Recognition of a bacterial CBS domain-containing protein by an antibody Fv

The target is a bacterial CBS domain-containing protein: MKTLALYTVEAIDHLVQPADFDGTRLTSPALQVVTDFQHTEPNTISAGSKASAALQMMQQEHSRLKLVVDHQGELVGLLAIEQLSEQALMRQVAFGSPRNDITVADVMRPRERIKALAYQQLKHCTIADVVNTLQSSGEQHCVVIDRDNHQIRGVISAQDIARRLKLPLQISQAPTFLHIFDSISA

The starting Fv, numbered sequentially along each chain, is: VH: QVQLQQSGPELVRPGVSVKISCKGSGHTFTGVAIHWVRQSHVKSLEWIGVIINNIDWTNYNQRFKGKATMTVDKSSSTAYLELARLTSEDSAIYYCSRRRDDGDVTLLYWGQGTTLTVSS VL: DIMLTQSPLSLPVSLGDQASISCRSSQGLLTYSGNNKLEWYLQKPGQSPKLLIYKGSNRFSGVPDRFSGSGSGTDFILKISRVEAEDLGVYYCFQTLKNTLTFGGGTKLEIK

Predicted complex (target, then binder):
Amino acid sequence: MKTLALYTVEAIDHLVQPADFDGTRLTSPALQVVTDFQHTEPNTISAGSKASAALQMMQQEHSRLKLVVDHQGELVGLLAIEQLSEQALMRQVAFGSPRNDITVADVMRPRERIKALAYQQLKHCTIADVVNTLQSSGEQHCVVIDRDNHQIRGVISAQDIARRLKLPLQISQAPTFLHIFDSISA
Amino acid sequence: QVQLQQSGPELVRPGVSVKISCKGSGHTFTGVAIHWVRQSHVKSLEWIGVIINNIDWTNYNQRFKGKATMTVDKSSSTAYLELARLTSEDSAIYYCSRRRDDGDVTLLYWGQGTTLTVSS
Amino acid sequence: DIMLTQSPLSLPVSLGDQASISCRSSQGLLTYSGNNKLEWYLQKPGQSPKLLIYKGSNRFSGVPDRFSGSGSGTDFILKISRVEAEDLGVYYCFQTLKNTLTFGGGTKLEIK
Repeated sequence: MKTLALYTVEAIDHLVQPADFDGTRLTSPALQVVTDFQHTEPNTISAGSKASAALQMMQQEHSRLKLVVDHQGELVGLLAIEQLSEQALMRQVAFGSPRNDITVADVMRPRERIKALAYQQLKHCTIADVVNTLQSSGEQHCVVIDRDNHQIRGVISAQDIARRLKLPLQISQAPTFLHIFDSISA
Repeated sequence: QVQLQQSGPELVRPGVSVKISCKGSGHTFTGVAIHWVRQSHVKSLEWIGVIINNIDWTNYNQRFKGKATMTVDKSSSTAYLELARLTSEDSAIYYCSRRRDDGDVTLLYWGQGTTLTVSS
Repeated sequence: DIMLTQSPLSLPVSLGDQASISCRSSQGLLTYSGNNKLEWYLQKPGQSPKLLIYKGSNRFSGVPDRFSGSGSGTDFILKISRVEAEDLGVYYCFQTLKNTLTFGGGTKLEIK
């Protein structure tokens, strides 16, 4: 065993972040902007969870997307935080659900309406290709599937792309792939 | 208690428009979901749509898009159903309905119905 | 759209008989929270429909206990244990699961 020296943190010492080490460009490989579930646990929530609890959880986590799963852990939908807005909940109340009974399953995008990119295609694509492909969708997120192994492999976030590319986007708005496309095309 | 009073019967010619009213009393109309339902001899009960005025939201049965327009006047606590380009197939009884604010029920309070007859 | 098929279309009974009315849905109506999004209504002649049952099996306040709802998912039954004259009319099932709400075609309960 040995004793390590300790130092005072001085005024010239600067706090750094991952972006200070990141050279991500539009020509960078598309896989760099995939949150790959091989390396990162997916952010999940049960379909039966109360909508109010889901909102509180996402606010505390500062998360904008959860993958909705059944009791077996299989994907049944996607939950974006916008789907938990007061307006979205009031629409559910119109269909005879008391506000406190509204669940994640009631407001989520169901699995059959999810569109995804193929992991194998992304191996040979750039970030520019992803943005160009998704810009017409109006979406903020895209699921990535490994079609050879039948795996839900990851997710791409327009906000993550904007952050990595250091795009000058409005702080008060969550970007869509269209916002990214417009920013890089100007 | 909550009461929904609808406008009286309408006898009209084909091709015109009509506007049916549904006036609420006993509680405020703000934030209340108002449903419209029609009943014809041929097709029985059909759901037309729902309106929630405080969030400016409507949801129409696809069959009635372009035919029906729902609005609410908060100041008079009155919901309206406008029916355009009327044909004899639009002849029916039209109901407004709402849920109880705290209940699990969609169509609890019903208006008395408004009979629309479209004849040449 | 979710289709609701009621049977029979007409159900003649004698007073005091048991009556059973079926409603079959083209899609399951059970939510992840365990609630069936199905309601039952009775419309007497010249009146607006009145709620009887919600969530498939829950009697609304003031509805006599001779009315009972059962079933789950796609198949639902309304039973009347002893029919009274005030029970005569047309019974409708109604689903509230999807954005486009739909009624069954109705079952007329009438005296033989």

Every structure here is predicted, and every verdict on binding is computed from those structures rather than measured.

The first mutant carries VH D104Y, in CDR-H3. The original aspartate packs against target Pro98 and lies close to the like charge of target Asp101. The variant is a keeper, predicted to bind better, and becomes the current lead. The tyrosine packs against both residues and hydrogen-bonds to target Asp101, although VL Lys55 loses its salt bridge to that aspartate. The gain probably comes from exchanging a repelling charge for a neutral ring that can both cover a proline and donate a hydrogen bond.

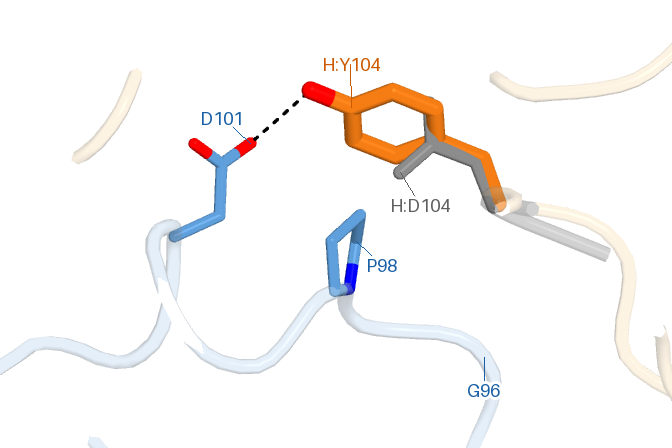
VH D104Y beside target Gly96, Pro98 and Asp101, with the old side chain in gray, the new one in orange and target residues in blue. The close-ups each come from a single predicted structure, whose polar contacts are dashed; the text goes by what most predictions agree on, which may be fewer bonds.

VL Y32S changes a CDR-L1 tyrosine that rests on target Ala47 and Ala105. The variant's predicted affinity decreases, and the current lead stands. Serine only grazes target Ala105, and VL Asn99 loses its packing on target Phe95. Neighboring VL Ser33 gains hydrogen bonds to target Thr103 and Asp106, but these apparently cannot replace a broad ring lying over small nonpolar side chains.

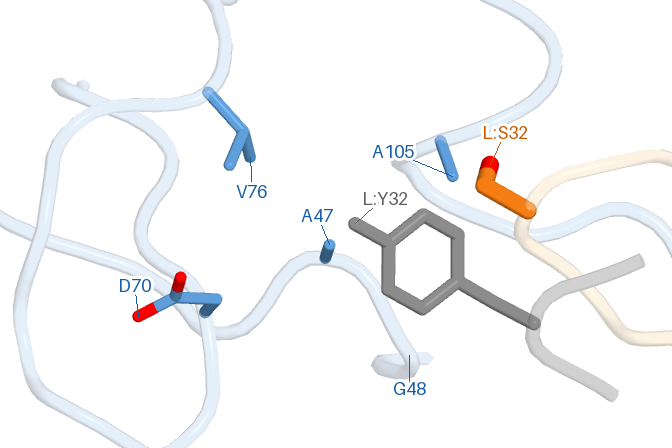
VL Y32S with target Ala47, Gly48, Asp70, Val76 and Ala105.

The next mutant combines VH I55L and VH W57F in CDR-H2. The isoleucine packs against target Gln87 and Met90, and the tryptophan against target Arg91 and Phe95. All told, the variant is predicted to bind more weakly and is set aside. VH Leu55 keeps only target Met90, and VH Phe57 only target Arg91. Both mutations preserve hydrophobic character but alter shape, so they may fit less well without offering a new interaction in return. Their separate effects are unknown.

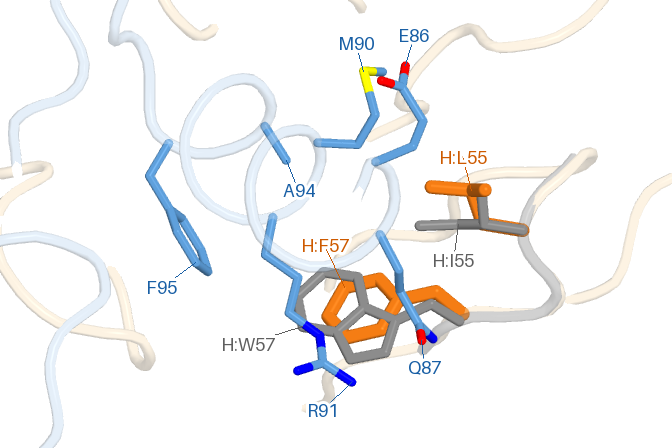
VH I55L and VH W57F with target Glu86, Gln87, Met90, Arg91, Ala94 and Phe95.

VH T106Y in CDR-H3 is paired with VL L101F in CDR-L3. In the current lead, the threonine brushes target Ala94, Phe95 and Gly96, while the leucine packs against target Phe95. Predicted binding with this pair worsens sharply, and neither mutation is kept. The Fv has no reliable modelled placement, so there are no new contacts to examine. Added aromatic bulk may crowd the space around target Phe95, though either ring could be responsible.

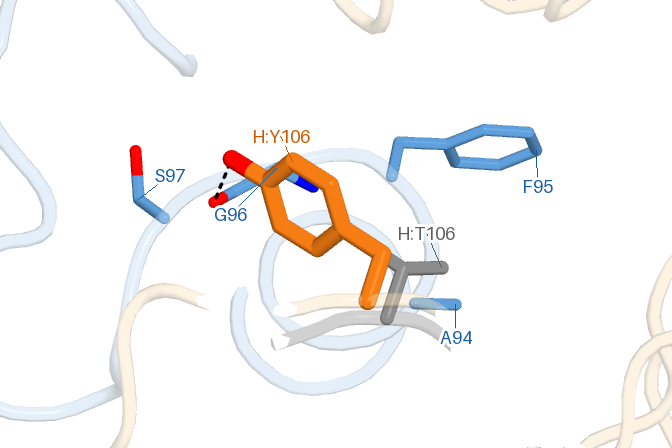
VH T106Y with target Ala94, Phe95, Gly96 and Ser97.

Another mutant joins VH R99Q, in CDR-H3, to VL L101P. The arginine hydrogen-bonds to the backbone of target Val93 and packs against target Val93 and Ala94; the leucine lies against target Phe95. This variant is a keeper, expected to bind better, and both mutations enter the current lead. Glutamine preserves the backbone hydrogen bond and the contact with target Ala94, and proline still meets target Phe95. VH His35, framework VH Trp47 and VH Val50 now pack against that phenylalanine too, while VH Ile52 releases target Ala94 and VL Asn99 draws back from target Phe95. The smaller side chains plausibly let the target's ring settle deeper between the domains, but neither mutation can take the credit alone.

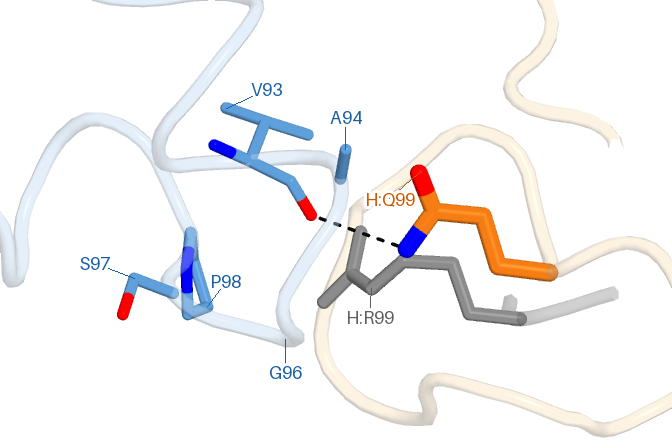
VH R99Q with target Val93, Ala94, Gly96, Ser97 and Pro98.

VH G103N and VH T106D both alter CDR-H3. The glycine forms a backbone-to-backbone hydrogen bond with target Ser97, and the threonine lightly touches target Ala94 through Gly96. The variant's computed affinity falls steeply, leaving the current lead in place. The asparagine loses that bond and only skims target Pro98, Arg99 and Asn100, while the aspartate makes no lasting contact. Some packing appears elsewhere, but VH His35 comes off target Phe95 and VH Tyr104 off target Pro98. The loop may need glycine's flexibility, or it may tolerate a charge poorly at VH position 106.

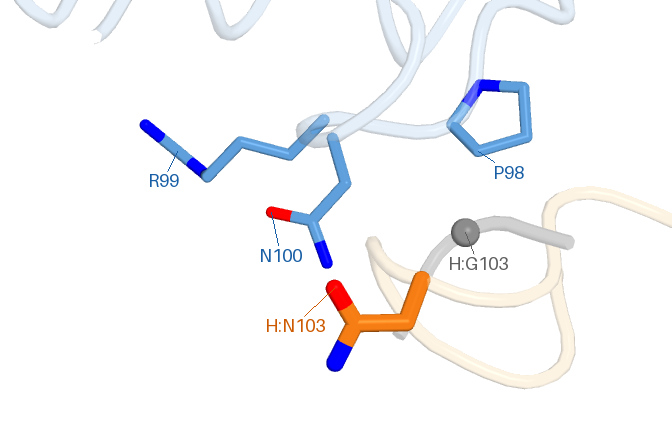
VH G103N with target Pro98, Arg99 and Asn100, the old binder superimposed on the new pose.

VH W57E is accompanied by VL N99D in CDR-L3. The tryptophan packs against target Arg91 and Phe95, whereas the asparagine scarcely reaches target Phe95. All told, the variant is predicted to bind about as well, and the current lead is retained. The glutamate forms a salt bridge with target Arg91, and the aspartate remains a marginal contact. VH Ile52 and VH Asn54 gain packing, while VL Asn35 loses a hydrogen bond to target Asp101. Charge pairing may compensate for the missing ring, which suggests more than one way to engage the target's arginine.

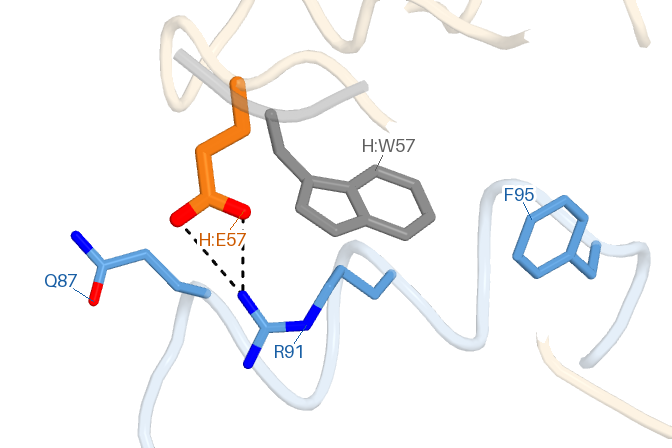
VH W57E with target Gln87, Arg91 and Phe95.

VH I55T replaces the isoleucine lying against target Gln87 and Met90. Predicted binding with this mutation holds roughly steady, and it is not adopted. Threonine makes no persistent target contact, while VH Ile52 picks up target Arg91. The isoleucine's packing therefore seems dispensable, so the lost contact with target Gln87 is an unlikely explanation for the earlier I55L and W57F result.

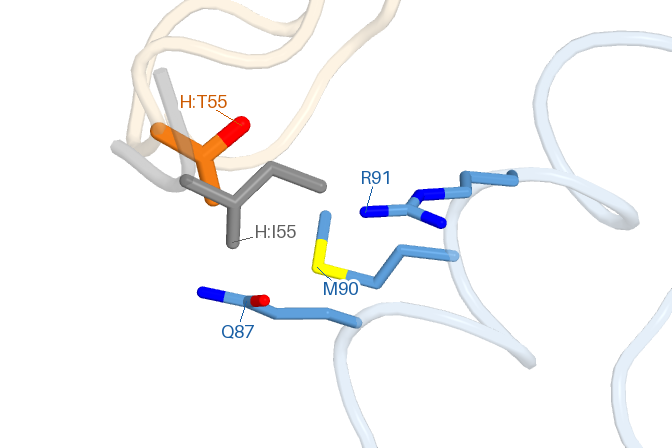
VH I55T with target Gln87, Met90 and Arg91.

VH H35E, in CDR-H1, is combined with VL P101W. The histidine hydrogen-bonds to the backbone of target Ala94, and both original residues pack against target Phe95. The variant is one to drop, predicted to bind far worse. Its modelled position on the target is too uncertain to interpret. A charged glutamate cannot normally donate a hydrogen bond as histidine does, and tryptophan may occupy room needed by the target's ring. Either could disrupt the pocket.

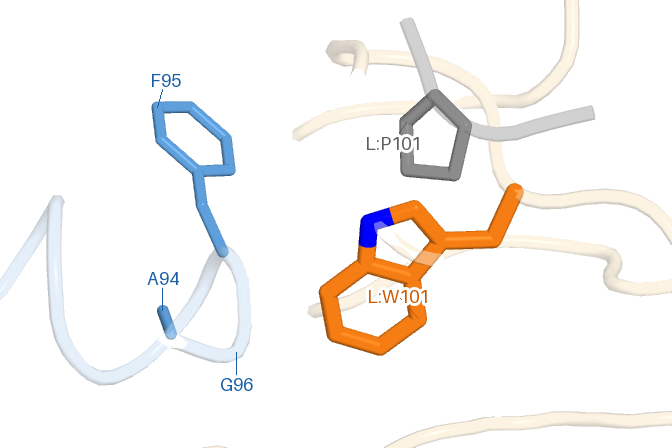
VL P101W with target Ala94, Phe95 and Gly96.

The next pair is VH A33R in CDR-H1 and VH I52Q in CDR-H2. The alanine sits against target Ala94 and the isoleucine against target Met90. The variant's expected affinity decreases greatly, and the current lead is unchanged. No dependable binding geometry emerges. A long, charged arginine probably fits badly where methyl groups meet, and glutamine is a more polar partner for methionine, but the two effects cannot be separated.

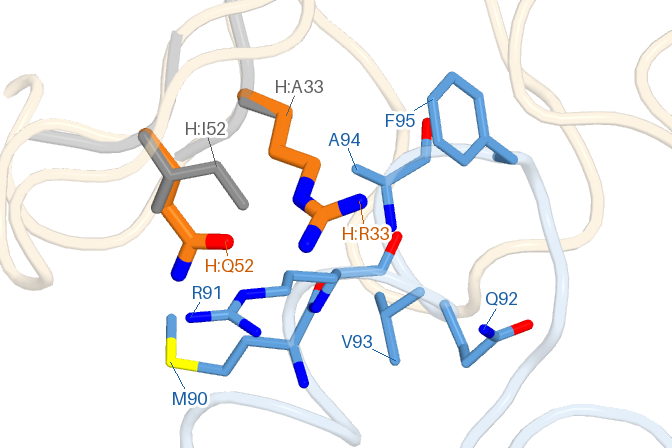
VH I52Q and VH A33R with target Met90 through Phe95, the variant superimposed on the earlier design's pose.

VL K98T and VL N99F change adjacent CDR-L3 residues. The lysine has no stable target contact, and the asparagine just reaches target Phe95. All told, the variant is predicted to bind more strongly and becomes the current lead. The new phenylalanine packs against target Arg91, Gln92 and Phe95, while the threonine grazes target Phe95. VH Asn54 gains packing on target Met90, although VL Ser33 and VL Asn35 lose hydrogen bonds to target Asp101. Extra aromatic packing is a plausible explanation, but removing the lysine may also contribute.

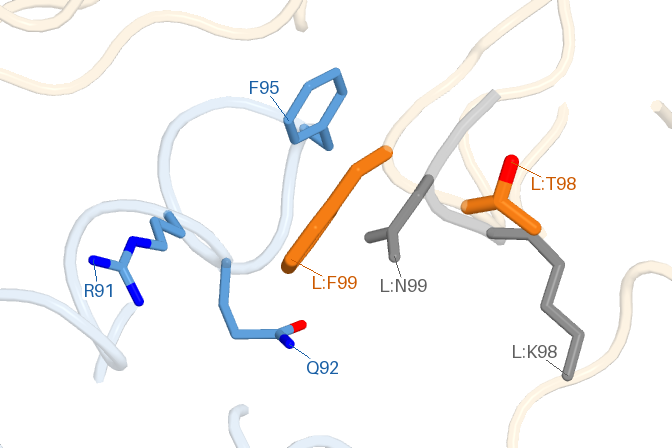
VL N99F and VL K98T with target Arg91, Gln92 and Phe95.

VL T96V and VL P101L also lie in CDR-L3. Both original residues pack against target Phe95, and the threonine hydrogen-bonds to its backbone. Predicted binding with these mutations worsens markedly, and both are discarded. Valine loses the hydrogen bond and most of the contact. Leucine still packs against the target's ring, but VH His35 no longer does. Because earlier designs accommodate this leucine, the missing hydroxyl is a reasonable suspect, though the leucine may also undo the closer fit seen with proline.

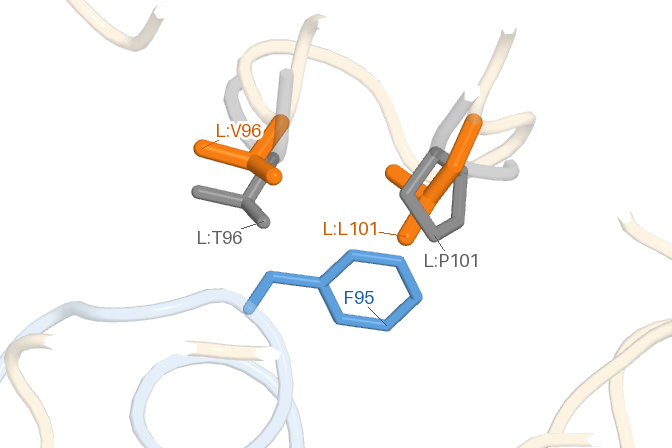
VL T96V and VL P101L with target Phe95.

VH Q99E is paired with VL F99E. The glutamine hydrogen-bonds to the backbone of target Val93 and packs against target Val93 and Ala94; the phenylalanine covers target Arg91, Gln92 and Phe95. This variant is dropped, with much poorer predicted binding. The complex cannot be modelled with confidence. Arginine and glutamine can both donate a hydrogen bond to a backbone carbonyl, whereas charged glutamate cannot. Aspartate was tolerated in an earlier mutant at VL position 99, so losing the ring there may matter more than the charge itself.

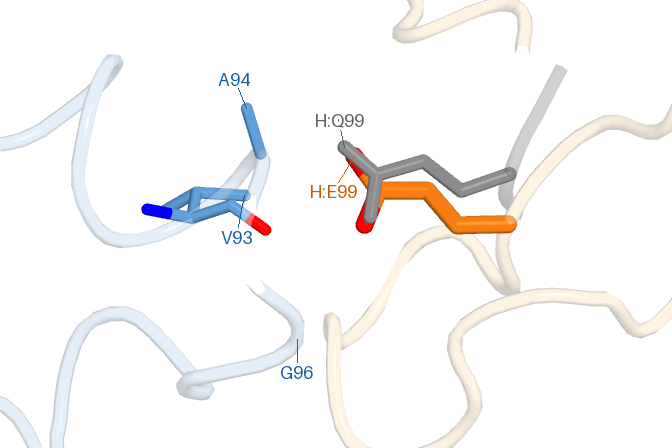
VH Q99E with target Val93, Ala94 and Gly96.

VH W57T is combined with VH Y104D. The tryptophan contacts target Arg91 and Phe95, while the tyrosine packs against target Pro98 and Asp101 and hydrogen-bonds to the latter. The variant's predicted affinity decreases sharply, and the current lead stays. No trustworthy pose is found. Aspartate probably restores the repulsion with target Asp101, and threonine offers neither a ring nor a negative charge to target Arg91. The starting design tolerates this aspartate, so the reversion alone may not explain so large a loss.

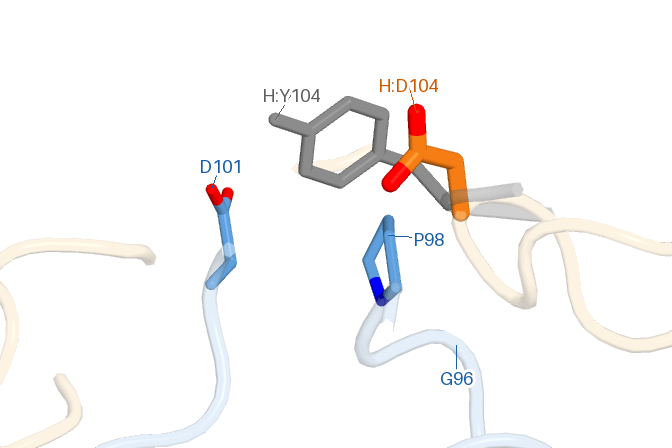
VH Y104D with target Gly96, Pro98 and Asp101, the variant superimposed on the earlier design's pose.

The best design overall carries VH R99Q and D104Y with VL K98T, N99F and L101P. It is predicted to bind far better than the starting Fv, with moderate confidence in the modelled interface. Its sequence is: VH: QVQLQQSGPELVRPGVSVKISCKGSGHTFTGVAIHWVRQSHVKSLEWIGVIINNIDWTNYNQRFKGKATMTVDKSSSTAYLELARLTSEDSAIYYCSRQRDDGYVTLLYWGQGTTLTVSS VL: DIMLTQSPLSLPVSLGDQASISCRSSQGLLTYSGNNKLEWYLQKPGQSPKLLIYKGSNRFSGVPDRFSGSGSGTDFILKISRVEAEDLGVYYCFQTLTFTPTFGGGTKLEIK

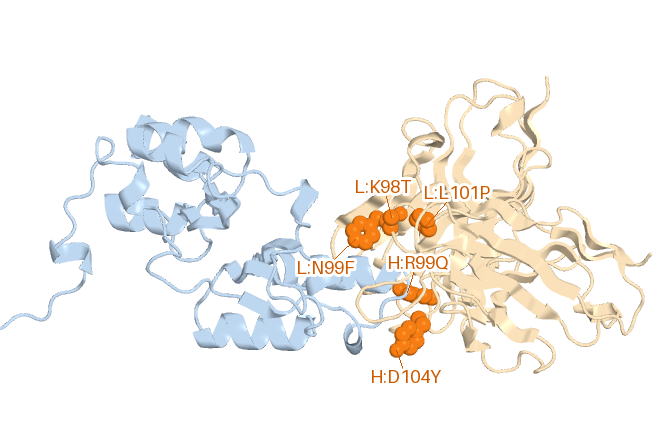
The final complex, with the target in pale blue, the binder in pale orange and side chains that differ from the start as orange spheres.

The predictions favor a binder that encloses target Phe95, using VH His35, Trp47, Val50 and Trp57 together with VL Thr96, Phe99 and a compact Pro101. They favor hydrogen-bond donors facing the backbone of target Val93 through Phe95, supplied by VH Gln99, VH His35, VL Thr96 and VL Lys37. Around this center, the preferred side chains are aromatic: VH Tyr104 at target Pro98 and Asp101, VL Tyr32 at target Ala47 and Ala105, and VL Phe99 at target Arg91 and Gln92. Small VH Ala33, nonpolar VH Ile52 and flexible VH Gly103 appear worth preserving. VH position 55 tolerates threonine, and VH position 57 may accept glutamate opposite target Arg91.

The predictions disfavor a negative charge beside target Asp101 and a small side chain at VL position 32. On the evidence of paired mutations, they also disfavor large rings at VL position 101, added bulk or charge at VH positions 33 and 106, and replacing the backbone-facing donors with acidic or nonpolar side chains.